The surface covered by the nanobody lay on a PH domain-containing protein from rosids, and comprised a short helix near the N terminus, the C-terminal helix, and adjoining strands and loops. No structure or outcome here was measured: all were computed, with each effect inferred from how a variant's predicted interface compared with that of the design it came from.

Target sequence: MSMSNALDFVSKGGELLKRTRKGALHWKQVSFNVNSNFQVVAKLKSKHVAGTFTKKKKCVVTGVHHDIPVWNGREKEDGGEKAYFGIITTDRVVEFECQSKGDMQMWTEGIQQMLNYCSNMI

Starting nanobody sequence: QVQLVESGGGLVQPGGSLRLSCVASGFTSDYYSMNWFRQAPGKEREFVAGVLALLGNTYYADSVKGRFTVSRDDAKNTVYLQMNSLKPEDTGVYYCKRGELRLNFVLWGQGTQVTVSS

Predicted complex (target, then binder):
Amino acid sequence: MSMSNALDFVSKGGELLKRTRKGALHWKQVSFNVNSNFQVVAKLKSKHVAGTFTKKKKCVVTGVHHDIPVWNGREKEDGGEKAYFGIITTDRVVEFECQSKGDMQMWTEGIQQMLNYCSNMI
Amino acid sequence: QVQLVESGGGLVQPGGSLRLSCVASGFTSDYYSMNWFRQAPGKEREFVAGVLALLGNTYYADSVKGRFTVSRDDAKNTVYLQMNSLKPEDTGVYYCKRGELRLNFVLWGQGTQVTVSS
């Protein structure tokens, strides 16, 4: 895992497990980019039962949290290396589960670099 | 030891073209942005165009879209601003600004004068 590629990693995106406000867990295809107004925008796509991504959601990201504790009911005895991060949006913090701390660090570092770029513009 | 040096400014007639260069030296990180700003007399610096390195995204102020193009030559550690269809309103000192994204700090070049007048 190389932190030198974190911008490309989050721009290409990948699947993340998202927790809803009601506690339901949904897989999302998630990517991040900087728009023409110098905002970091998350793009989330739901995976449909037919295997196509049909619904897109975009939100403006103003920060990232990498100190999210393990979600209740996700404490695994098998020594799981899962790690969690959150994105701060205008509405709420959106939390994600990653398969490893290394993956979480790639996500959070890439998002933070985009946030740093945007803050340097305004 | 670290430096940004702009060049390529000059006097040009309306409708003309110029290419500005910003040469970076002494930097060790590939995680950077390079942005062009300009400042006319009596006005604040304004964003013109820029690039987010490695990702390759480019950005332009509305006033220059379609006329200006930013590009990179990584082998020369140089970012260019191609300015076409120049207008008197484009007159000013053009600065390059490099953002170091991991450490979140910026550095400005010294500026190069662009004058568009008949």

Residues are numbered sequentially along each chain, not by an antibody scheme. In the starting model, the nanobody's CDR1 reached the target's N-terminal segment and C-terminal helix, CDR2 extended toward the strands, and CDR3 lay along the C-terminal helix. Framework residues Phe37 and Phe47 met target Met121. All substitutions were in the nanobody, and each step began from the best design so far.

The first step, A53V, left predicted binding essentially unchanged. Alanine and valine at this CDR2 position both only grazed target Leu7, so the added methyl groups apparently found little to pack against. The starting design was retained.

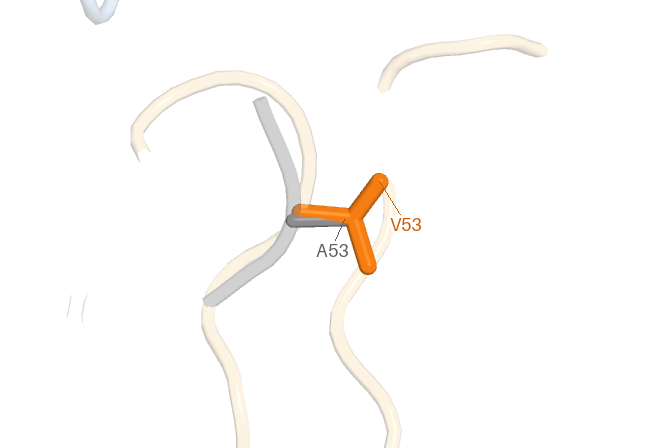
A53V, with no target residue near enough to draw; close-ups show the old side chain in gray, the new in orange and target residues in blue. Dashes in these pictures mark polar contacts in a single prediction; a bond that most other predictions lack is treated as absent in the text.

Y31F and S33Q, made together in CDR1, were predicted to destabilize the complex greatly. Tyr31 had hydrogen-bonded to the backbone of target Ser4, Asn5 and Ala6, while Ser33 had rested against target Tyr117. The variant could not be placed reliably, and the two effects could not be separated.

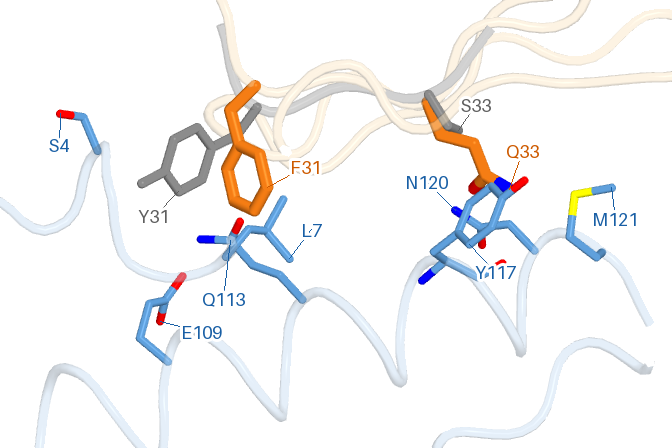
Y31F and S33Q, laid onto the earlier pose, with target Ser4, Gln113 and Tyr117.

L52I in CDR2 was expected neither to help nor to hurt. Isoleucine packed against target Tyr117 as leucine had, suggesting that either aliphatic shape suited the ring, although nanobody Leu55 lost contact with target Ser11. Leu52 was kept.

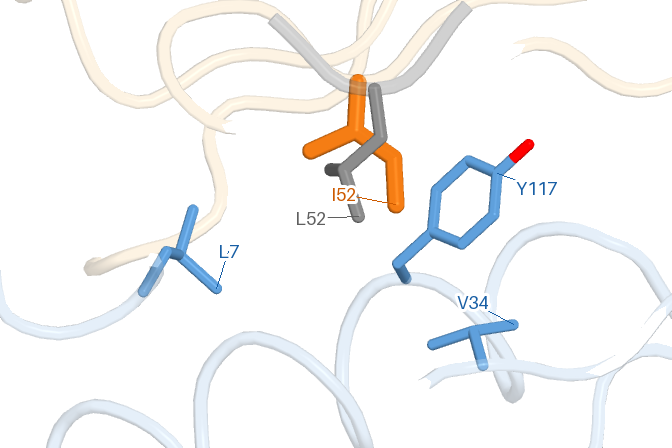
L52I with target Leu7, Val34 and Tyr117.

Y59T gave a far poorer predicted binder. Tyr59, in CDR2, had hydrogen-bonded to the backbone of target Val34 and lain across target Val34, Asn35, Ser36, Phe38 and Tyr117. No dependable pose emerged with threonine, which was probably too short to bridge the strands and helix.

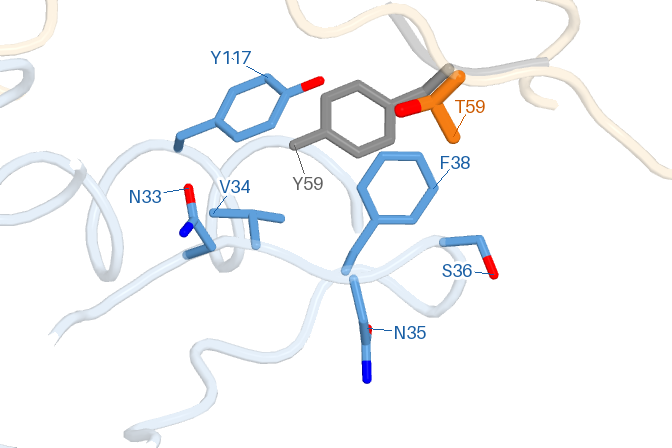
Y59T with target Val34, Ser36, Phe38 and Tyr117.

Y31F alone was expected to hurt, though less than in combination with S33Q. The binding mode became uncertain. Phenylalanine retained the bulky ring but lacked the hydroxyl, plausibly leaving it unable to satisfy the target's N-terminal backbone.

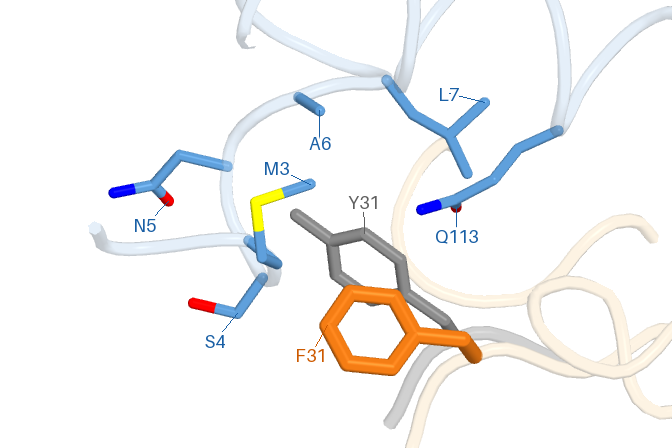
Y31F with target Ser4, Asn5, Ala6 and Gln113.

With Y31N and L52P, the nanobody was much less likely to bind, by the model, and had no well-defined pose. The pair removed both the ring beside target Ser4 and the leucine against target Tyr117. Proline might also have distorted CDR2, but neither substitution was tested alone.

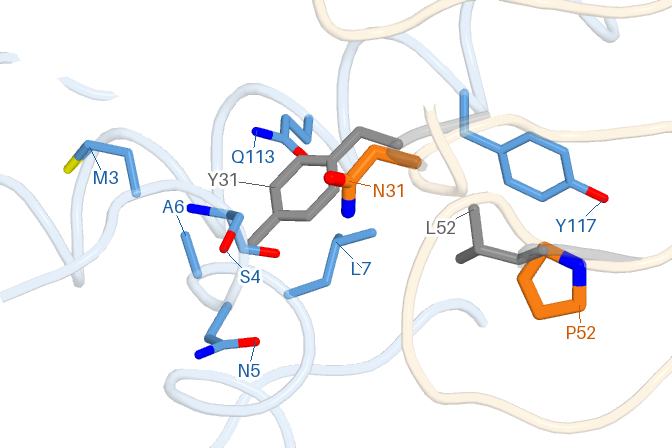
Y31N and L52P, laid onto the earlier pose, with target Ser4, Asn5 and Tyr117.

L52R was predicted to destabilize the complex severely, and its placement was unresolved. Leucine and isoleucine had both fitted against target Tyr117, so a long, charged side chain was presumably ill suited to this largely nonpolar site.

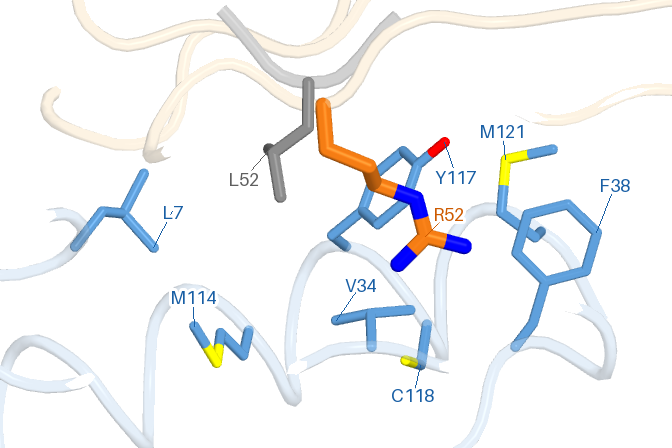
L52R, laid onto the earlier pose, with target Leu7, Met114 and Tyr117.

Y31T produced a better predicted binder and became the best design so far. Thr31 gave up tyrosine's backbone hydrogen bonds and packed against target Leu7, while nanobody Arg102 gained contact with target Met3. Those bonds were therefore dispensable: a compact side chain with a methyl group seemed to offer an alternative fit that phenylalanine could not.

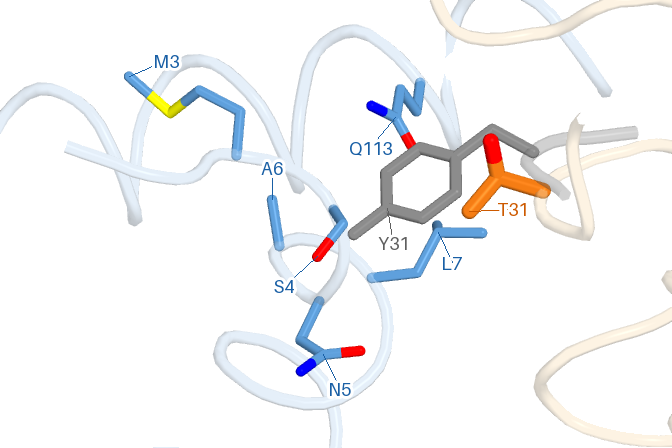
Y31T with target Met3, Ser4, Leu7 and Gln113.

N35S in CDR1 was expected to hurt badly. Nanobody Asn35 had hydrogen-bonded to target Tyr117 and packed against target Met121, whereas serine, probably too short, lost the bond and scarcely reached the methionine. Target Leu7 also exchanged its contact with nanobody Thr31 for one with Leu52.

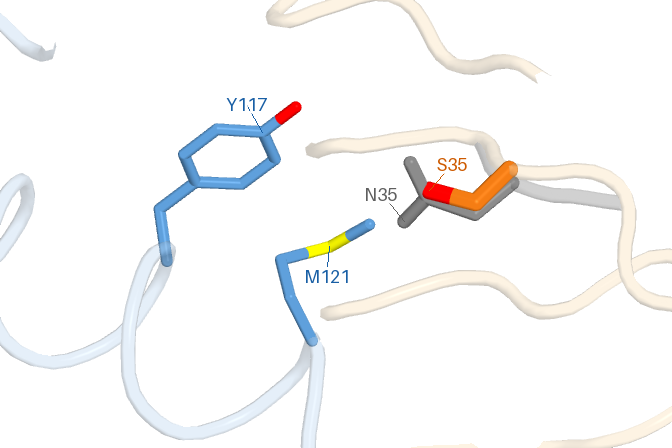
N35S with target Tyr117 and Met121.

Combining Y59R with K97S in CDR3 made binding far less likely, by the model. Arg59 preserved the bond to the target Val34 backbone and most of tyrosine's packing, but Ser97 lost lysine's bond to the target Asn120 backbone. Hydrogen bonds from nanobody Asn35 to target Tyr117 and from nanobody Asn57 to target Asn33 also disappeared. Either substitution could have been responsible.

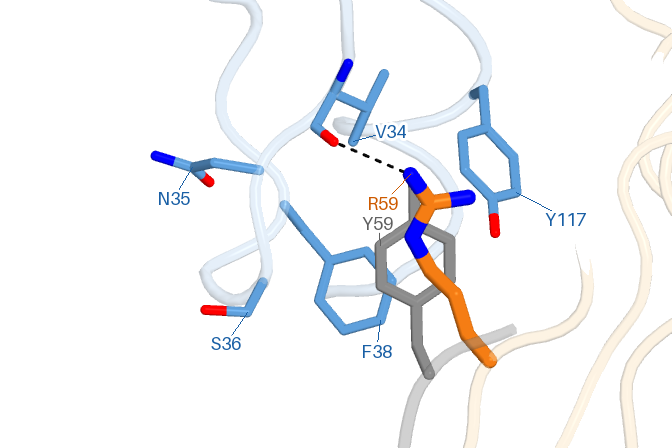
Y59R with target Val34, Phe38 and Tyr117.

A53V and L54G in CDR2 were predicted to stabilize the complex greatly, and both were carried forward. Leu54 had packed against target Leu7; Gly54 instead formed a backbone hydrogen bond to target Asn5. Val53 only brushed target Leu7, but nanobody Leu52 now packed against it, and Thr31 bonded to target Gln113. Glycine's flexibility may have let the loop settle closer. The earlier neutrality of A53V pointed the same way, although L54G was never tested alone.

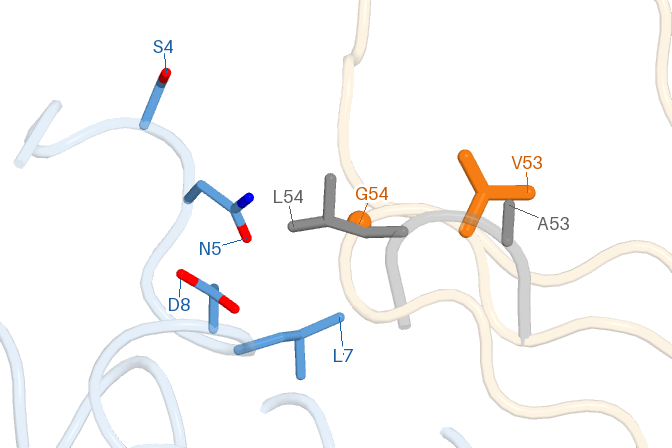
L54G and A53V with target Asn5, Leu7 and Asp8.

S33Q, now made alone, yielded a much poorer predicted binder. Gln33 kept serine's contact with target Tyr117 and added a hydrogen bond to target Asn120, as did nanobody Asn104. However, nanobody Asn35 lost its bond to Tyr117, suggesting that the larger side chain disturbed an interaction worth more than those gained.

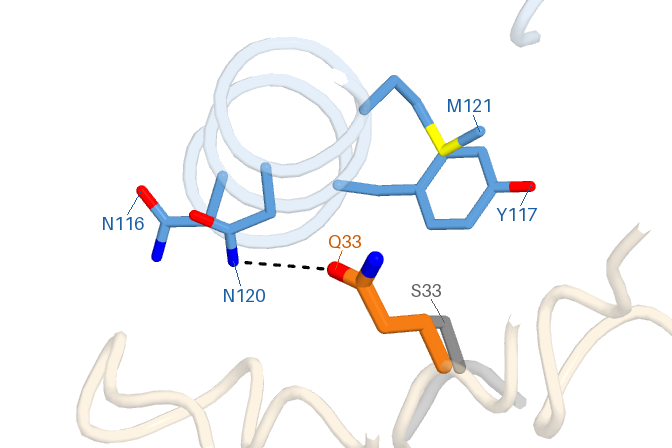
S33Q with target Tyr117, Asn120 and Met121.

L101K in CDR3 was expected to hurt greatly. Leu101 had packed against target Gln113 and Tyr117, with its backbone bonded to target Asn116. The lysine variant had no reliable pose, perhaps because a charge was poorly accommodated against this face of the helix.

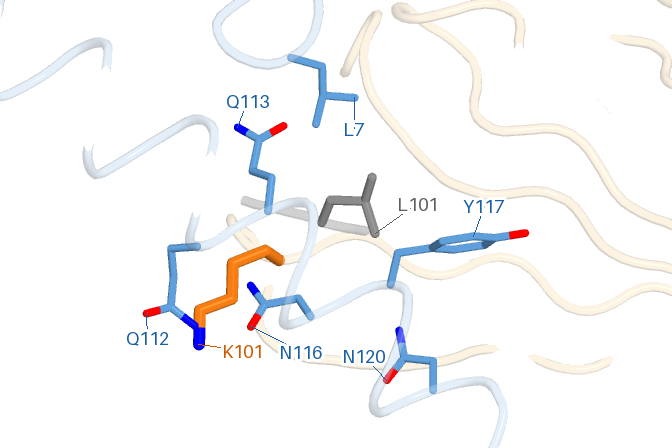
L101K, laid onto the earlier pose, with target Gln113, Asn116 and Tyr117.

N35Q was predicted to destabilize the complex markedly. Glutamine still packed against target Met121 but lost the bond to target Tyr117, and nanobody Phe37 lost contact with Met121. Since shorter and longer polar residues both forfeited that bond, asparagine's reach appeared to matter.

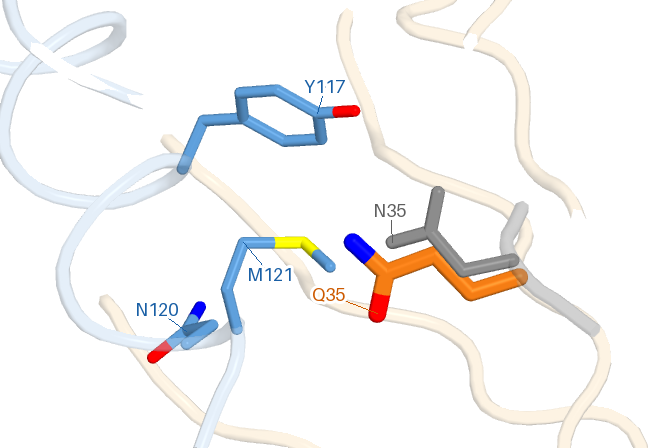
N35Q with target Tyr117, Asn120 and Met121.

L101F left the nanobody far less likely to bind, by the model. Phenylalanine retained leucine's contacts and also reached target Leu7, while nanobody Thr31 lost its bond to target Gln113. The ring may have crowded the site, but the contacts did not fully explain so large an effect.

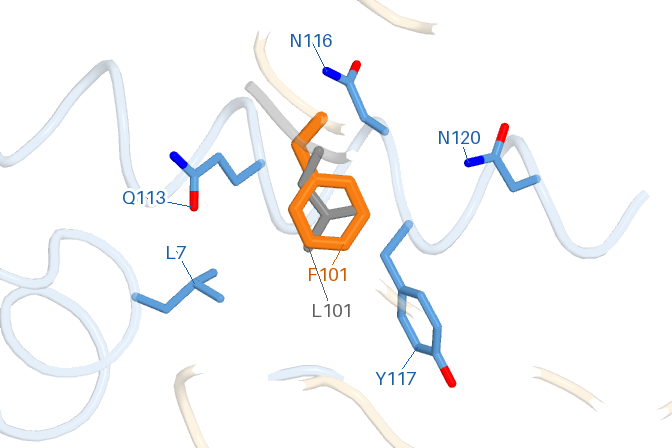
L101F with target Leu7, Gln113 and Tyr117.

G54L with Y59W gave a much poorer predicted binder. Restoring Leu54 removed the backbone bond to target Asn5, and Trp59 packed like tyrosine but made no bond to target Val34. Nanobody Thr31 lost its contacts, and nanobody Asn35 its bond to target Tyr117. New packing against target Asp8 and Met3 apparently did not compensate, and the loss could not be assigned to one substitution.

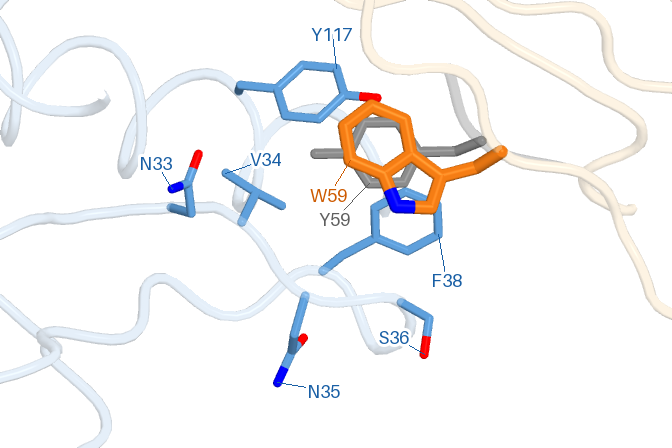
Y59W with target Val34, Ser36, Phe38 and Tyr117.

S33G was expected to help, and it joined the best design so far. Glycine hardly touched target Tyr117, where serine had packed, but nanobody Asn35 now packed against that ring as well as bonding to it. Read alongside S33Q, this suggested that position 33 served best by leaving room.

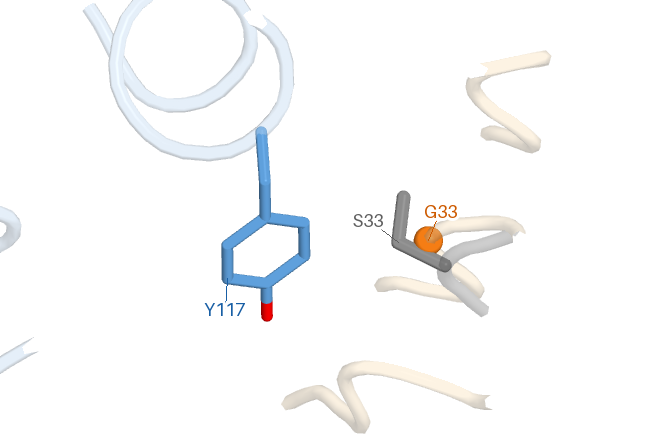
S33G with target Tyr117.

L55D and N57S in CDR2 were predicted to destabilize the complex sharply, leaving its arrangement uncertain. Leu55 had packed against target Leu7 and Ser11, and Asn57 had bonded to target Asn33. Aspartate may have been repelled by target Asp8, and serine may have fallen short of its partner, but neither explanation was isolated.

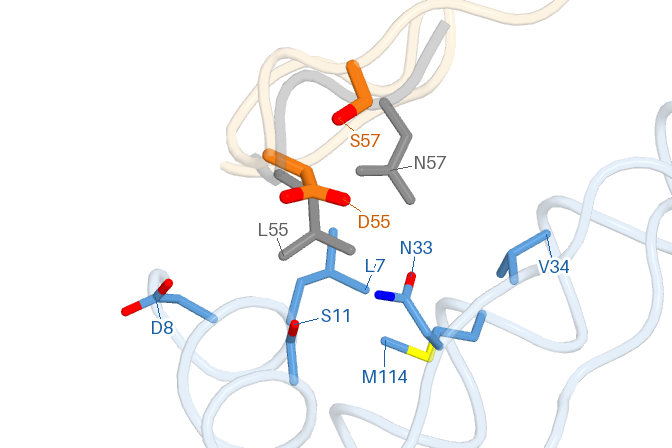
L55D and N57S, laid onto the earlier pose, with target Leu7, Asp8, Ser11 and Asn33.

G33L with N35L made binding much less likely, by the model, and no credible pose remained. The pair added bulk beside target Tyr117 and removed the amide that had bonded to it. Both were plausible causes, given the earlier single substitutions at these positions.

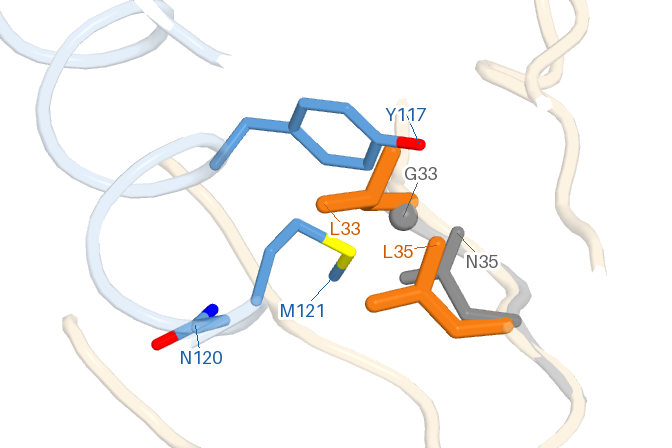
G33L and N35L, laid onto the earlier pose, with target Tyr117, Asn120 and Met121.

The best design overall carried Y31T, S33G, A53V and L54G. It was a far better predicted binder than the starting nanobody, and its interface was modelled with confidence.

Final nanobody sequence: QVQLVESGGGLVQPGGSLRLSCVASGFTSDTYGMNWFRQAPGKEREFVAGVLVGLGNTYYADSVKGRFTVSRDDAKNTVYLQMNSLKPEDTGVYYCKRGELRLNFVLWGQGTQVTVSS

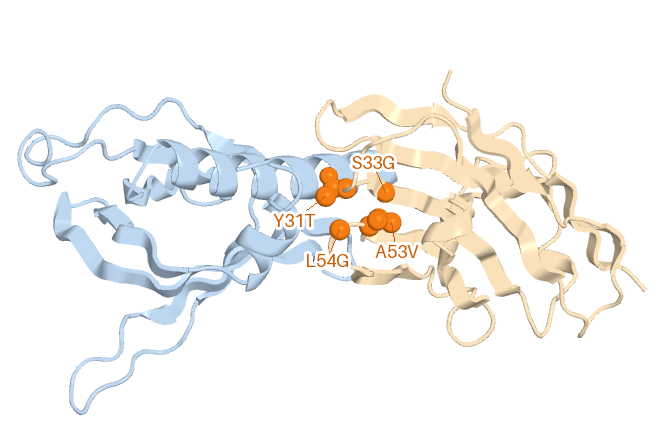
The whole final complex, with the target pale blue, the nanobody pale orange and side chains that differ from the start as orange spheres.

The predictions favored a binder built around target Tyr117, with asparagine at nanobody position 35 to bond to it, glycine at 33 to leave room, and medium-sized aliphatic residues at 52 and 101. Tyrosine at 59 linked this site to the target's strands. Near target Leu7 and Asn5, they favored a compact threonine at 31 and the Val53–Gly54 pair. Nanobody Leu55, Asn57 and Lys97 also belonged to the preferred interface, though they were altered only in combinations, as did the untested Phe37 and Phe47 against target Met121.

The model disfavored charge at 52 or 101, bulk at 33, phenylalanine at 31 or 101, a short residue at 59, and either a shorter or a longer polar side chain at 35. Added contacts were no guarantee of better predicted binding, particularly when they came at the expense of the hydrogen bond to target Tyr117.